# Reshaping a nanobody surface against a DUF5666 domain

The target is a DUF5666 domain-containing protein from Planctomycetota, and the binder is a nanobody.

Target sequence: MSDAPIITGPKSVGVLNKEDDGMVTLKVPGTDYQFKLVPKGETTSSNGEMISGIISAQAERVDVITAGGKFVEPVYGRPRRVQGMITGGDVAANVIIVNAGGAVVHAKLMDLQKAGDFMIGQNVSFDVKPGSTFELSK

Starting nanobody: QVQLQESGGGLVQAGGSLRLSCAASGNILSIYAMGWYRQAPGKEREFVAAILTGGGINYADSVKGRFTISRDNAKNTVYLQMNSLKPEDTAVYYCASGLGSYWGQGTQVTVSS

Predicted starting complex, target first:
Amino acid sequence: MSDAPIITGPKSVGVLNKEDDGMVTLKVPGTDYQFKLVPKGETTSSNGEMISGIISAQAERVDVITAGGKFVEPVYGRPRRVQGMITGGDVAANVIIVNAGGAVVHAKLMDLQKAGDFMIGQNVSFDVKPGSTFELSK
Amino acid sequence: QVQLQESGGGLVQAGGSLRLSCAASGNILSIYAMGWYRQAPGKEREFVAAILTGGGINYADSVKGRFTISRDNAKNTVYLQMNSLKPEDTAVYYCASGLGSYWGQGTQVTVSS
Repeated sequence: MSDAPIITGPKSVGVLNKEDDGMVTLKVPGTDYQFKLVPKGETTSSNGEMISGIISAQAERVDVITAGGKFVEPVYGRPRRVQGMITGGDVAANVIIVNAGGAVVHAKLMDLQKAGDFMIGQNVSFDVKPGSTFELSK
Repeated sequence: QVQLQESGGGLVQAGGSLRLSCAASGNILSIYAMGWYRQAPGKEREFVAAILTGGGINYADSVKGRFTISRDNAKNTVYLQMNSLKPEDTAVYYCASGLGSYWGQGTQVTVSS
């Protein structure tokens, strides 16, 4: 039984490591999560300190679901599937913000879906395309 | 700047009906789903119903068959017809848009036994 960090806003938190291949890994302490992400903007390893930033992903079809655990699959590697609760979004960018437990994911919707059609508190599930990014917060 | 204004709340006996309205000050029904939440004293705010931009409708299980959400796009207005009201429906009802971008001030609904 592992406890995820308490997430109260639009940012994901963890320990950041810059990898030799130019990717970053965000490790979420207290969980098995290790997300491999494309860095966006200037990034450096956090040397064991907790940091925050924005995980962004390109979503395939987003489905509203009735029962909802919060998770990202796989627990290590690039995110492939996200399930969680809508906590916000940005209509102009066509983005929903999903609290997936171990991460908060800013998911860009396909053109066929409108971010404005998602209500706060809905549970959703969706696959994501390769290339999810991490942008370190200031 | 869009504002949402609810109306139609009040006191009603159990088994009665009320119709809530939510008027938007701008043309947002083509951009956002519109919906209703409610909050009873001492409880968390809960989802009641929503109507999507394309007309799809979702209800909470607790109100299915009793409540009907609808809209009039020309008037930028969303309605909640509440029938067969029960004391447990007593709450402040809030109109809200998708993503929580806009919220109304709330209107009190009180259902007496």

Residues are numbered straight along each chain, not by an antibody scheme. Both the structures and the binding outcomes described here come from computation; nothing was measured in the lab.

## The edge of CDR2

What happens if N58, at the far end of CDR2, becomes serine (N58S)? Predicted affinity is about the same, so the starting design remains the running best. In the starting design, N58 only grazes the target's Q122, and S58 makes no steady contact at all. Elsewhere, the binder's L99 gains packing against the target's G88. A near tie is reasonable, since the original side chain was probably doing little here.

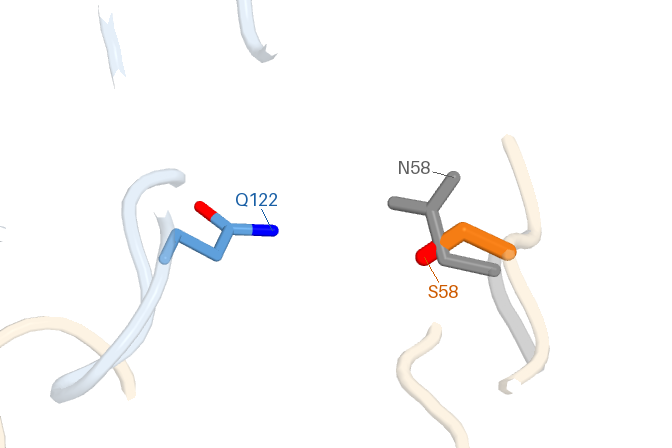
N58S beside the target's Q122, with the old side chain in gray, the new one in orange and the target's residues in blue. These views use one predicted model apiece and draw its polar contacts as dashes; the text goes by what most predictions agree on, which may be fewer bonds.

## CDR1 and the tip of CDR3

Can Y32 in CDR1 give way to leucine (Y32L)? This variant ranks far worse, and the running best is unchanged. The tyrosine packs on the target's V91 and G116, and L32 packs on the same two residues. The binder's L99 shifts a little, gaining V91 and losing G116. These contacts don't account for so large a drop. One possible reason is that leucine lacks tyrosine's aromatic ring.

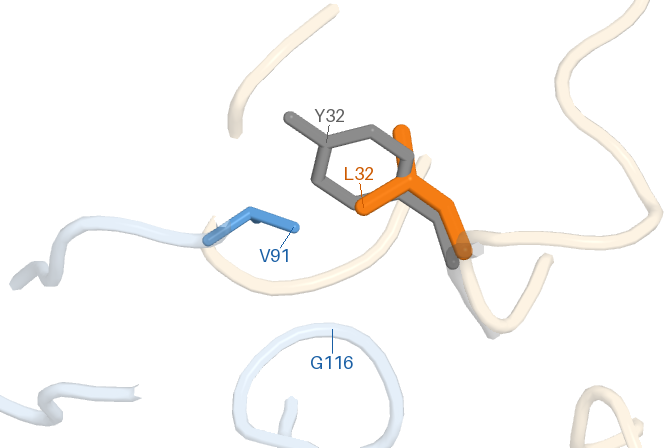
Y32L against the target's V91 and G116.

What if both loops change at once, with A33Y in CDR1 and S97D + L99E in CDR3? The variant is predicted to bind far more weakly, and it is set aside. In the running best, A33 pairs backbone to backbone with the target's G116 and packs on D117, while S97 just brushes M119. L99 does more: it packs on G89, A115, G116 and F118, and its backbone bonds with that of F118. With the three mutations, the model no longer places the binder reliably. A charged glutamate probably suits L99's mostly nonpolar surroundings poorly, but the three effects can't be separated.

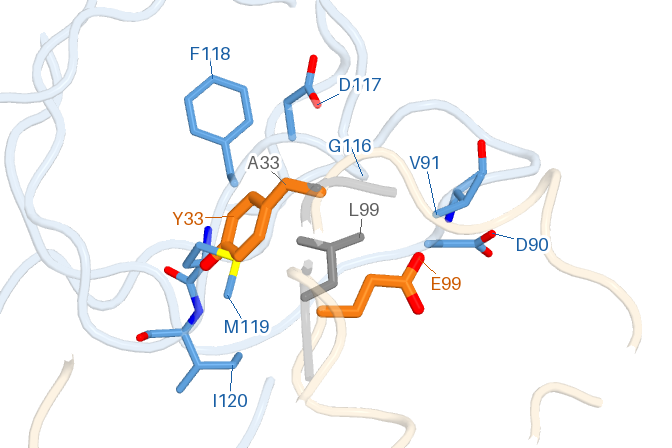
A33Y and L99E, with the variant laid onto the earlier design's pose, near the target's D90, V91, G116, D117, F118, M119 and I120.

Do gentler swaps at similar places behave differently, as in A33T + L52V + L99I? Predicted affinity is again far lower, and the starting design stays in front. L52, in CDR2, packs on the target's D117, next to where A33 sits, and L99 covers the patch around F118. None of the three replacements has a trustworthy placement. These are modest changes in size and polarity, and the contacts don't show which of them matters, or why the loss is so large.

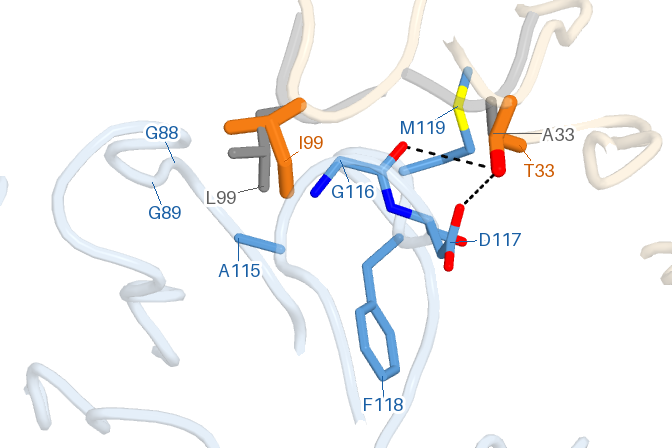
A33T and L99I near the target's G88, G89, A115, G116, D117, F118 and M119.

How does CDR1 respond to three mutations of its own, I31M + Y32D + G35L? The variant ranks far worse and isn't carried forward. Before the change, I31 lightly touches the target's V91 and G116, Y32 packs on both, and G35 grazes M119. Afterwards the predicted binding pose is too uncertain to read. Putting a negative charge where an aromatic ring lay against V91 is a plausible part of the problem, though the other two mutations may share the blame.

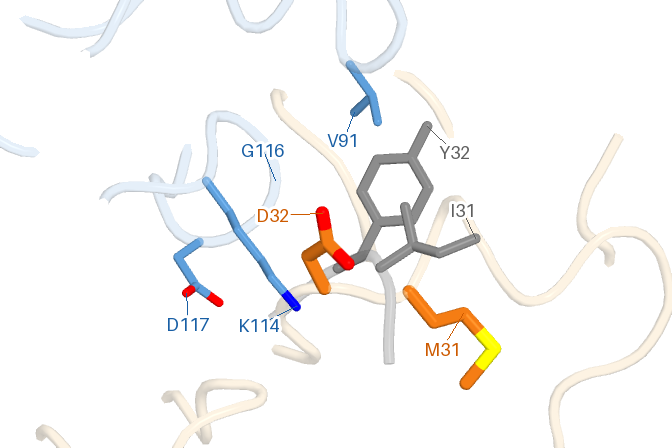
I31M and Y32D, with the variant laid onto the earlier design's pose, near the target's V91, K114, G116 and D117.

What about I31P + A33G in CDR1 together with G100N in CDR3? This variant is predicted to bind more tightly, and it becomes the running best. P31 now packs on the target's D117. G33 keeps its backbone pairing with G116 and adds backbone hydrogen bonds to D117. N100 packs on I120, and its side chain bonds to that residue's backbone, where G100 had only grazed it.

The rest of the interface adjusts too. The binder's F47 reaches G121, A50 reaches Q122 and L52 reaches V64, while Y32 loses V91, T53 loses its packing on D117 and L99 loses G116. Asparagine offers a polar side chain that glycine lacks, which may help at position 100, but the gain belongs to the three mutations jointly.

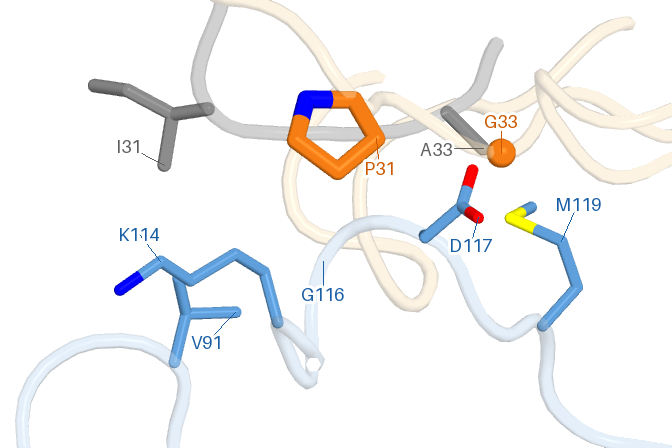
I31P and A33G near the target's V91, K114, G116, D117 and M119.

## CDR3 against the 114–120 loop

Can the turn of CDR3 be rebuilt with G98L + L99P, alongside T53G in CDR2? The variant ranks far worse, so the running best holds. There, L99 packs on the target's G88, G89, V91, A115, F118 and M119 and keeps its backbone bond with F118. G98 skims V91, G116, F118 and M119, and T53 lightly touches D117. The changed design has no dependable pose. Leucine is much bulkier than glycine, so crowding at position 98 is one possible cause, but the loss can't be assigned to a single mutation.

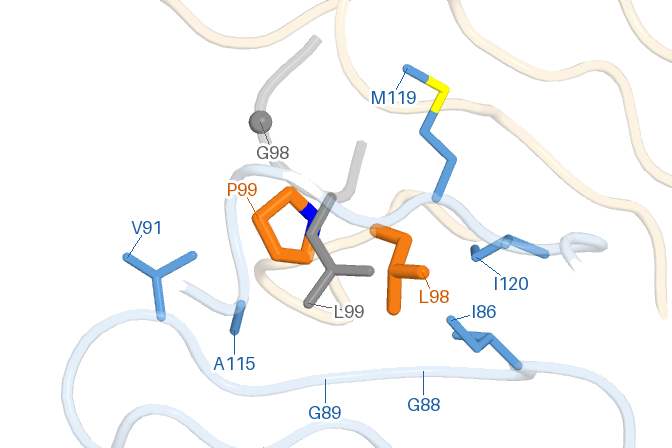
G98L and L99P near the target's I86, G88, G89, V91, A115, M119 and I120.

Would histidine serve in place of the new asparagine (N100H)? Predicted affinity is far lower, and N100 stays. Its side chain bonds to the backbone of the target's I120 and packs on the same residue, whereas H100 has no reliable placement. Histidine is also polar, so polarity alone doesn't seem to be enough. Its larger ring may not fit the space that asparagine fills.

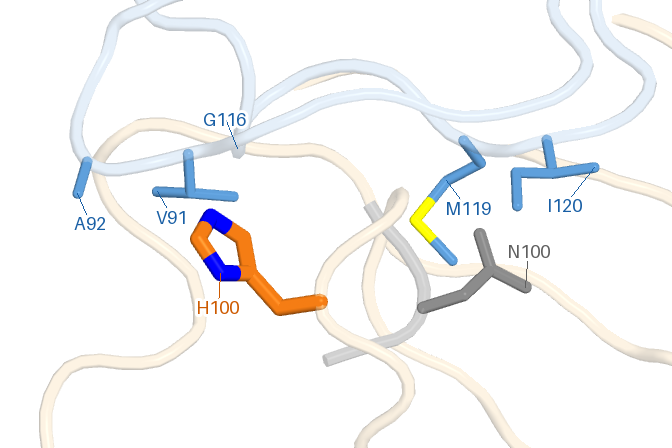
N100H, with the variant laid onto the earlier design's pose, near the target's V91, A92, G116, M119 and I120.

## CDR1 beside G116 and D117

What does a tryptophan do at position 33 (G33W)? The variant is predicted to bind far more weakly and is dropped. G33 contacts the target entirely through its backbone, bonding with G116 and D117. With W33, that arrangement can no longer be modelled with confidence. Going from no side chain to the largest one probably leaves too little room for the backbone to come this close.

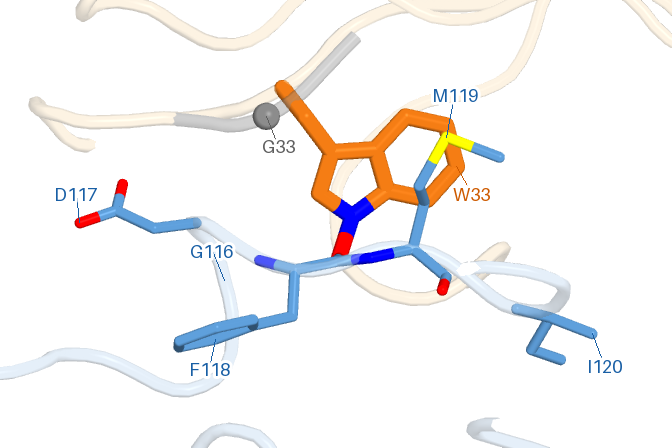
G33W near the target's G116, D117, F118, M119 and I120.

How do P31L + T53L + N100G fare together? This variant ranks far worse, leaving the running best in place. L31 has no steady target contact, so P31's packing on D117 is gone. L53 does engage D117, through packing and a backbone hydrogen bond. G100 merely grazes I120.

Y32 returns to the target's V91 and G116, but G33 loses its backbone pairing with D117, F47 loses G121 and A50 loses Q122. Glycine has no side chain to replace asparagine's bond to I120, which could contribute, though this variant doesn't show how much each mutation costs.

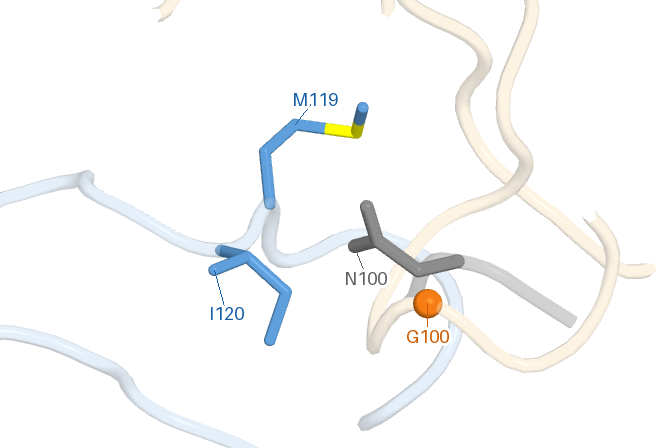
N100G near the target's M119 and I120.

Does G35, deeper in CDR1, accept a proline (G35P)? Predicted affinity drops far below that of the running best, which is kept. G35 only skims the target's M119, so little direct contact is at stake, yet the proline variant has no reliable pose. The contacts offer no full explanation. As leucine also failed here, in company with other mutations, added bulk at this position is a reasonable suspect.

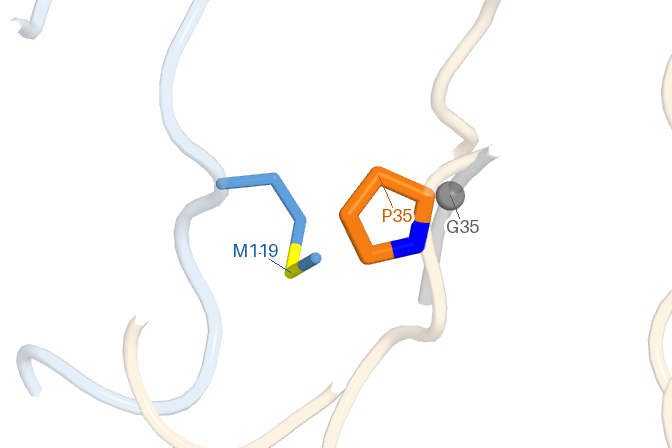
G35P, with the variant laid onto the earlier design's pose, near the target's M119.

What does P31L do by itself? It ranks far worse, and P31 is retained. Here L31 packs on the target's V91 instead of D117. Y32 also regains V91, T53 packs on D117 and L99 recovers G116. In exchange, G33 loses its backbone pairing with D117, F47 loses G121, and the Y37 side chain loses its hydrogen bond to the backbone of I120.

This single mutation is therefore enough for a large predicted loss. Leucine's larger nonpolar side chain may favor V91, with the rest of the interface shifting to match.

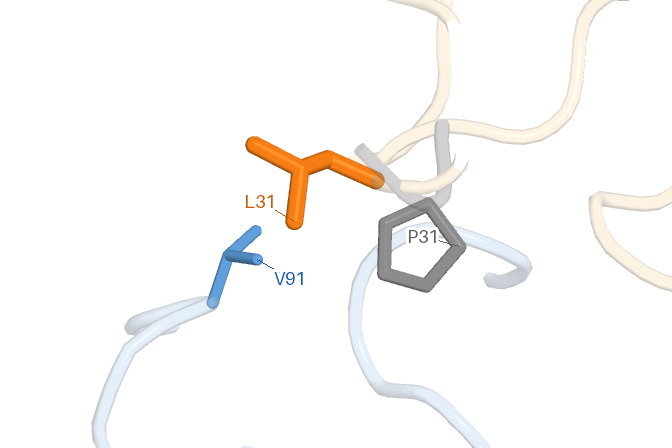
P31L near the target's V91, with the old binder laid onto the new pose.

Could a phenylalanine fill the space around L99 better (L99F)? The variant is predicted to bind far more weakly, so L99 remains. F99 packs on the target's I86, G88, G89, V91, I96, F118 and M119, a broader set than leucine reaches. But it loses A115 and the backbone bond with F118, and P31 comes away from D117. The bulkier aromatic ring probably gains surface at the expense of the fit around it.

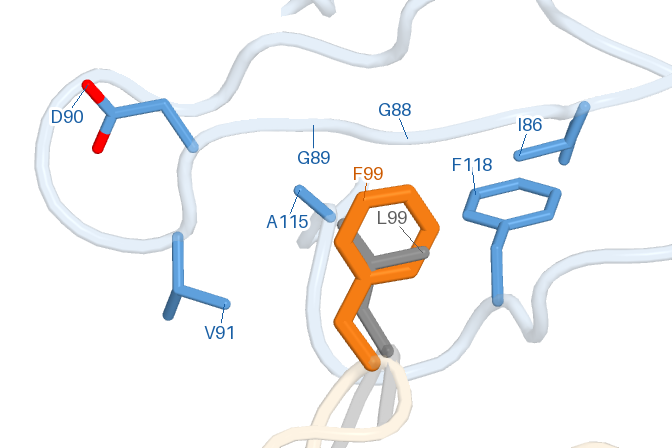
L99F near the target's I86, G88, G89, D90, V91, A115 and F118.

## CDR2 along V64 and Q122

What does N58S do now that the surrounding interface has changed? This time the variant ranks better and becomes the running best. In the current background N58 is well engaged: its side chain bonds to Q122 and to the backbones of I65 and N123, all on the target. S58 keeps the hydrogen bond and packing with Q122 but gives up the other two bonds, while the binder's K64 gains one to the backbone of the target's T66.

On balance this is no richer a set of contacts, so they don't explain the gain. The same mutation made almost no difference in the starting design, a reminder that its effect depends on the residues around it.

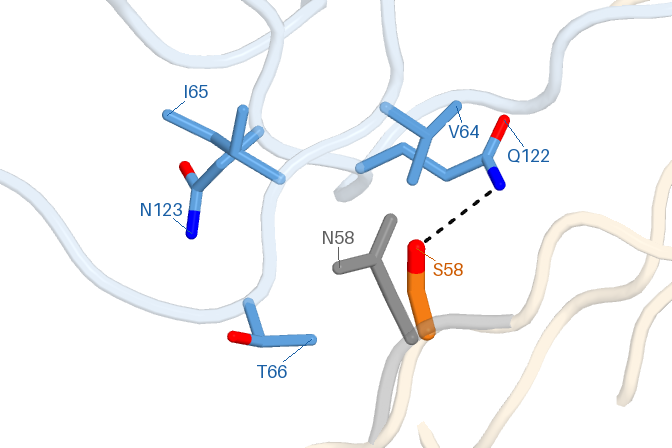
N58S near the target's V64, I65, T66, Q122 and N123.

Can the same position take a nonpolar side chain (S58L)? Predicted affinity is far lower, and S58 stays. L58 has no steady target contact, so both the hydrogen bond and the packing with Q122 disappear. P31 also separates from the target's K114 and D117, and G33 loses its backbone pairing with D117, although Y32 picks up V91 and T53 picks up D117. Leucine can't form a side-chain hydrogen bond with the polar Q122, which probably accounts for some of the loss.

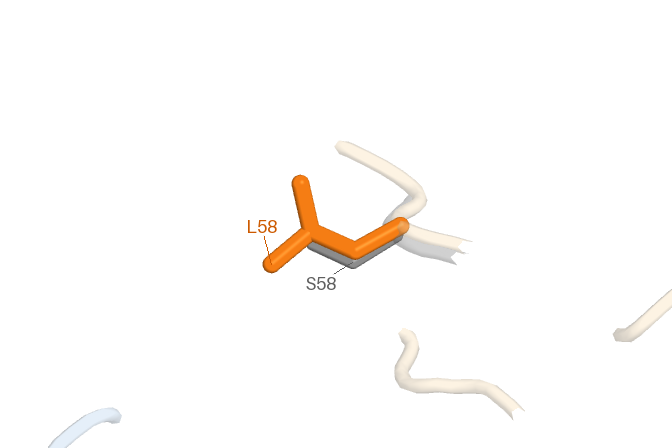
S58L, with the old binder laid onto the new pose and no target residue close enough to be drawn.

What if CDR1 and CDR2 change together, through G33M + L52I + S58D? The variant ranks far worse and goes no further. In the running best, G33 bonds through its backbone to G116 and D117, L52 packs on V64, D117 and F118, and S58 holds Q122. None of these contacts can be read reliably after the change. Methionine's bulk at position 33 is a likely contributor, but the trio doesn't isolate it.

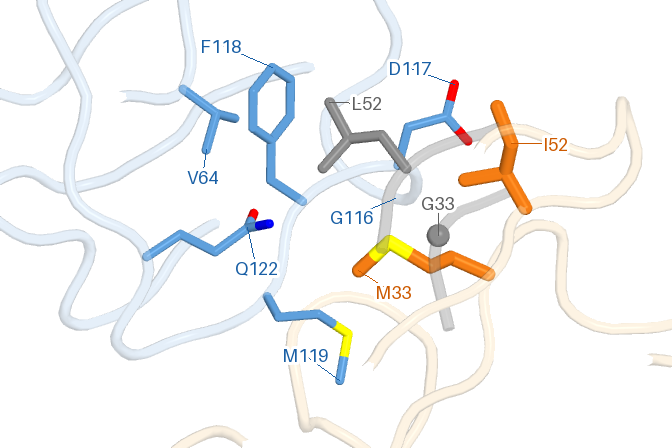
G33M and L52I near the target's V64, G116, D117, F118, M119 and Q122.

Is a polar residue workable at position 52 (L52Q)? The variant is predicted to bind more tightly and takes over as the running best. Q52 still packs on the target's V64 and D117 but leaves F118. G33 loses its backbone pairing with D117, keeping a separate backbone hydrogen bond to that residue, and K64 loses T66. The contact list gets shorter, so it doesn't explain the improvement. A polar glutamine may simply be more at ease than leucine beside the charged D117.

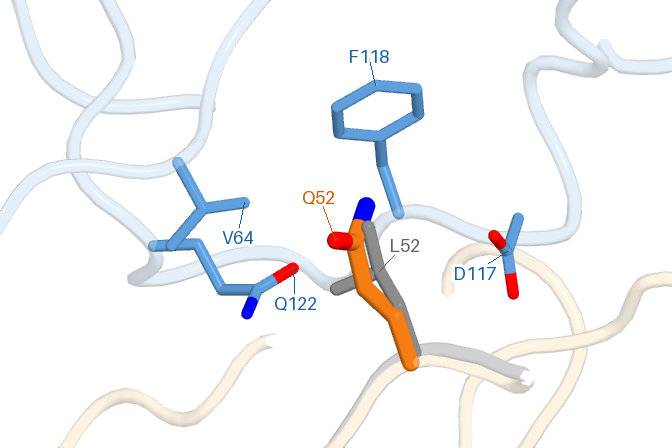
L52Q near the target's V64, D117, F118 and Q122.

Would a large aromatic residue help at A50, at the start of CDR2 (A50W)? This variant ranks far worse, and A50 is kept. W50 packs on the target's F118 and M119, and its side chain bonds to the backbone of D117, but A50's contact with Q122 is lost and the whole pose shifts. Y32 gains V91 and G116 and F47 gains M119, while P31 loses K114 and D117 and Y37 loses M119. Tryptophan is probably too large for the space alanine occupies, pushing the binder out of its earlier position.

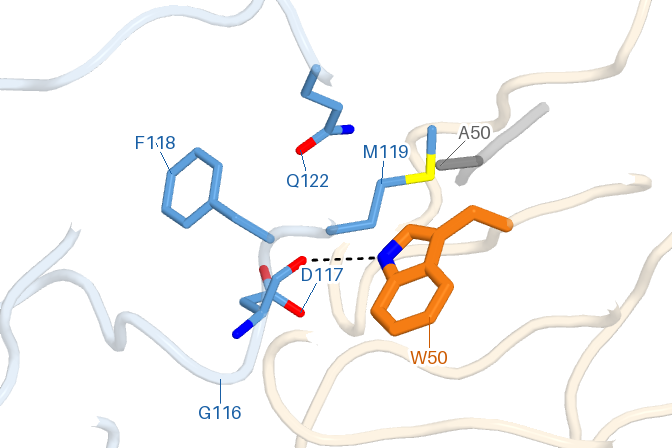
A50W near the target's G116, D117, F118, M119 and Q122.

## The assembled interface

The overall best is the L52Q variant, which carries I31P, A33G, L52Q, N58S and G100N. It ranks far better than the starting design, and its interface is modelled with confidence.

Final nanobody: QVQLQESGGGLVQAGGSLRLSCAASGNILSPYGMGWYRQAPGKEREFVAAIQTGGGISYADSVKGRFTISRDNAKNTVYLQMNSLKPEDTAVYYCASGLNSYWGQGTQVTVSS

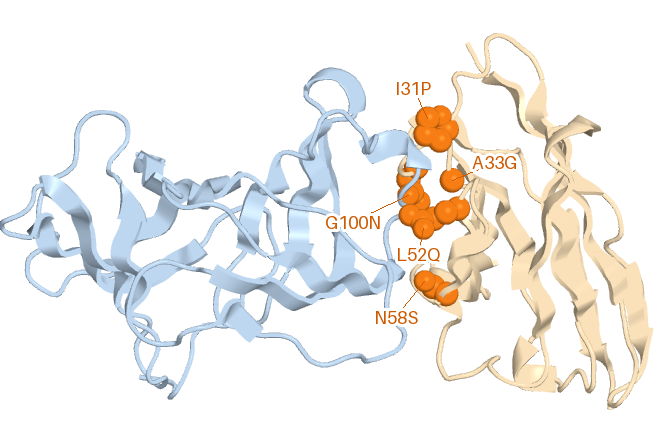
The whole final complex, with the target in pale blue, the binder in pale orange and the side chains that differ from the start as orange spheres.

## What this target wants from a binder

The predictions favor a binder that sits close to the target's 114–121 stretch, using small residues where the chains nearly touch and polar ones where the target offers hydrogen bonds.

In CDR1, they favor glycine at position 33, where the backbone bonds to G116 and D117. Tryptophan fails there alone, and tyrosine, threonine and methionine appear only in failed combinations. Proline at 31 suits K114 and D117, and leucine is a poor substitute. Glycine is the safe choice at 35, and Y32 is worth keeping even though its contacts don't show why.

In CDR3, the favored residue at 99 is leucine, set among G88, G89, V91, A115, F118 and M119. Phenylalanine touches more and still ranks far worse; glutamate, isoleucine and proline were tried only alongside other mutations. At 100, asparagine bonds to the backbone of I120, and histidine doesn't replace it.

In CDR2, a small polar residue at 58 fits Q122, with serine preferred over asparagine in the improved background and leucine best avoided. Glutamine at 52 is favored over leucine beside V64 and D117. Alanine at 50 should stay small. T53 bonds to D117, but it changed only in groups, so its own importance remains open.

The broader lesson is that more contact doesn't guarantee a better prediction. L99F and A50W both add sizeable contacts and rank far worse, while N58S and L52Q give some up and rank better.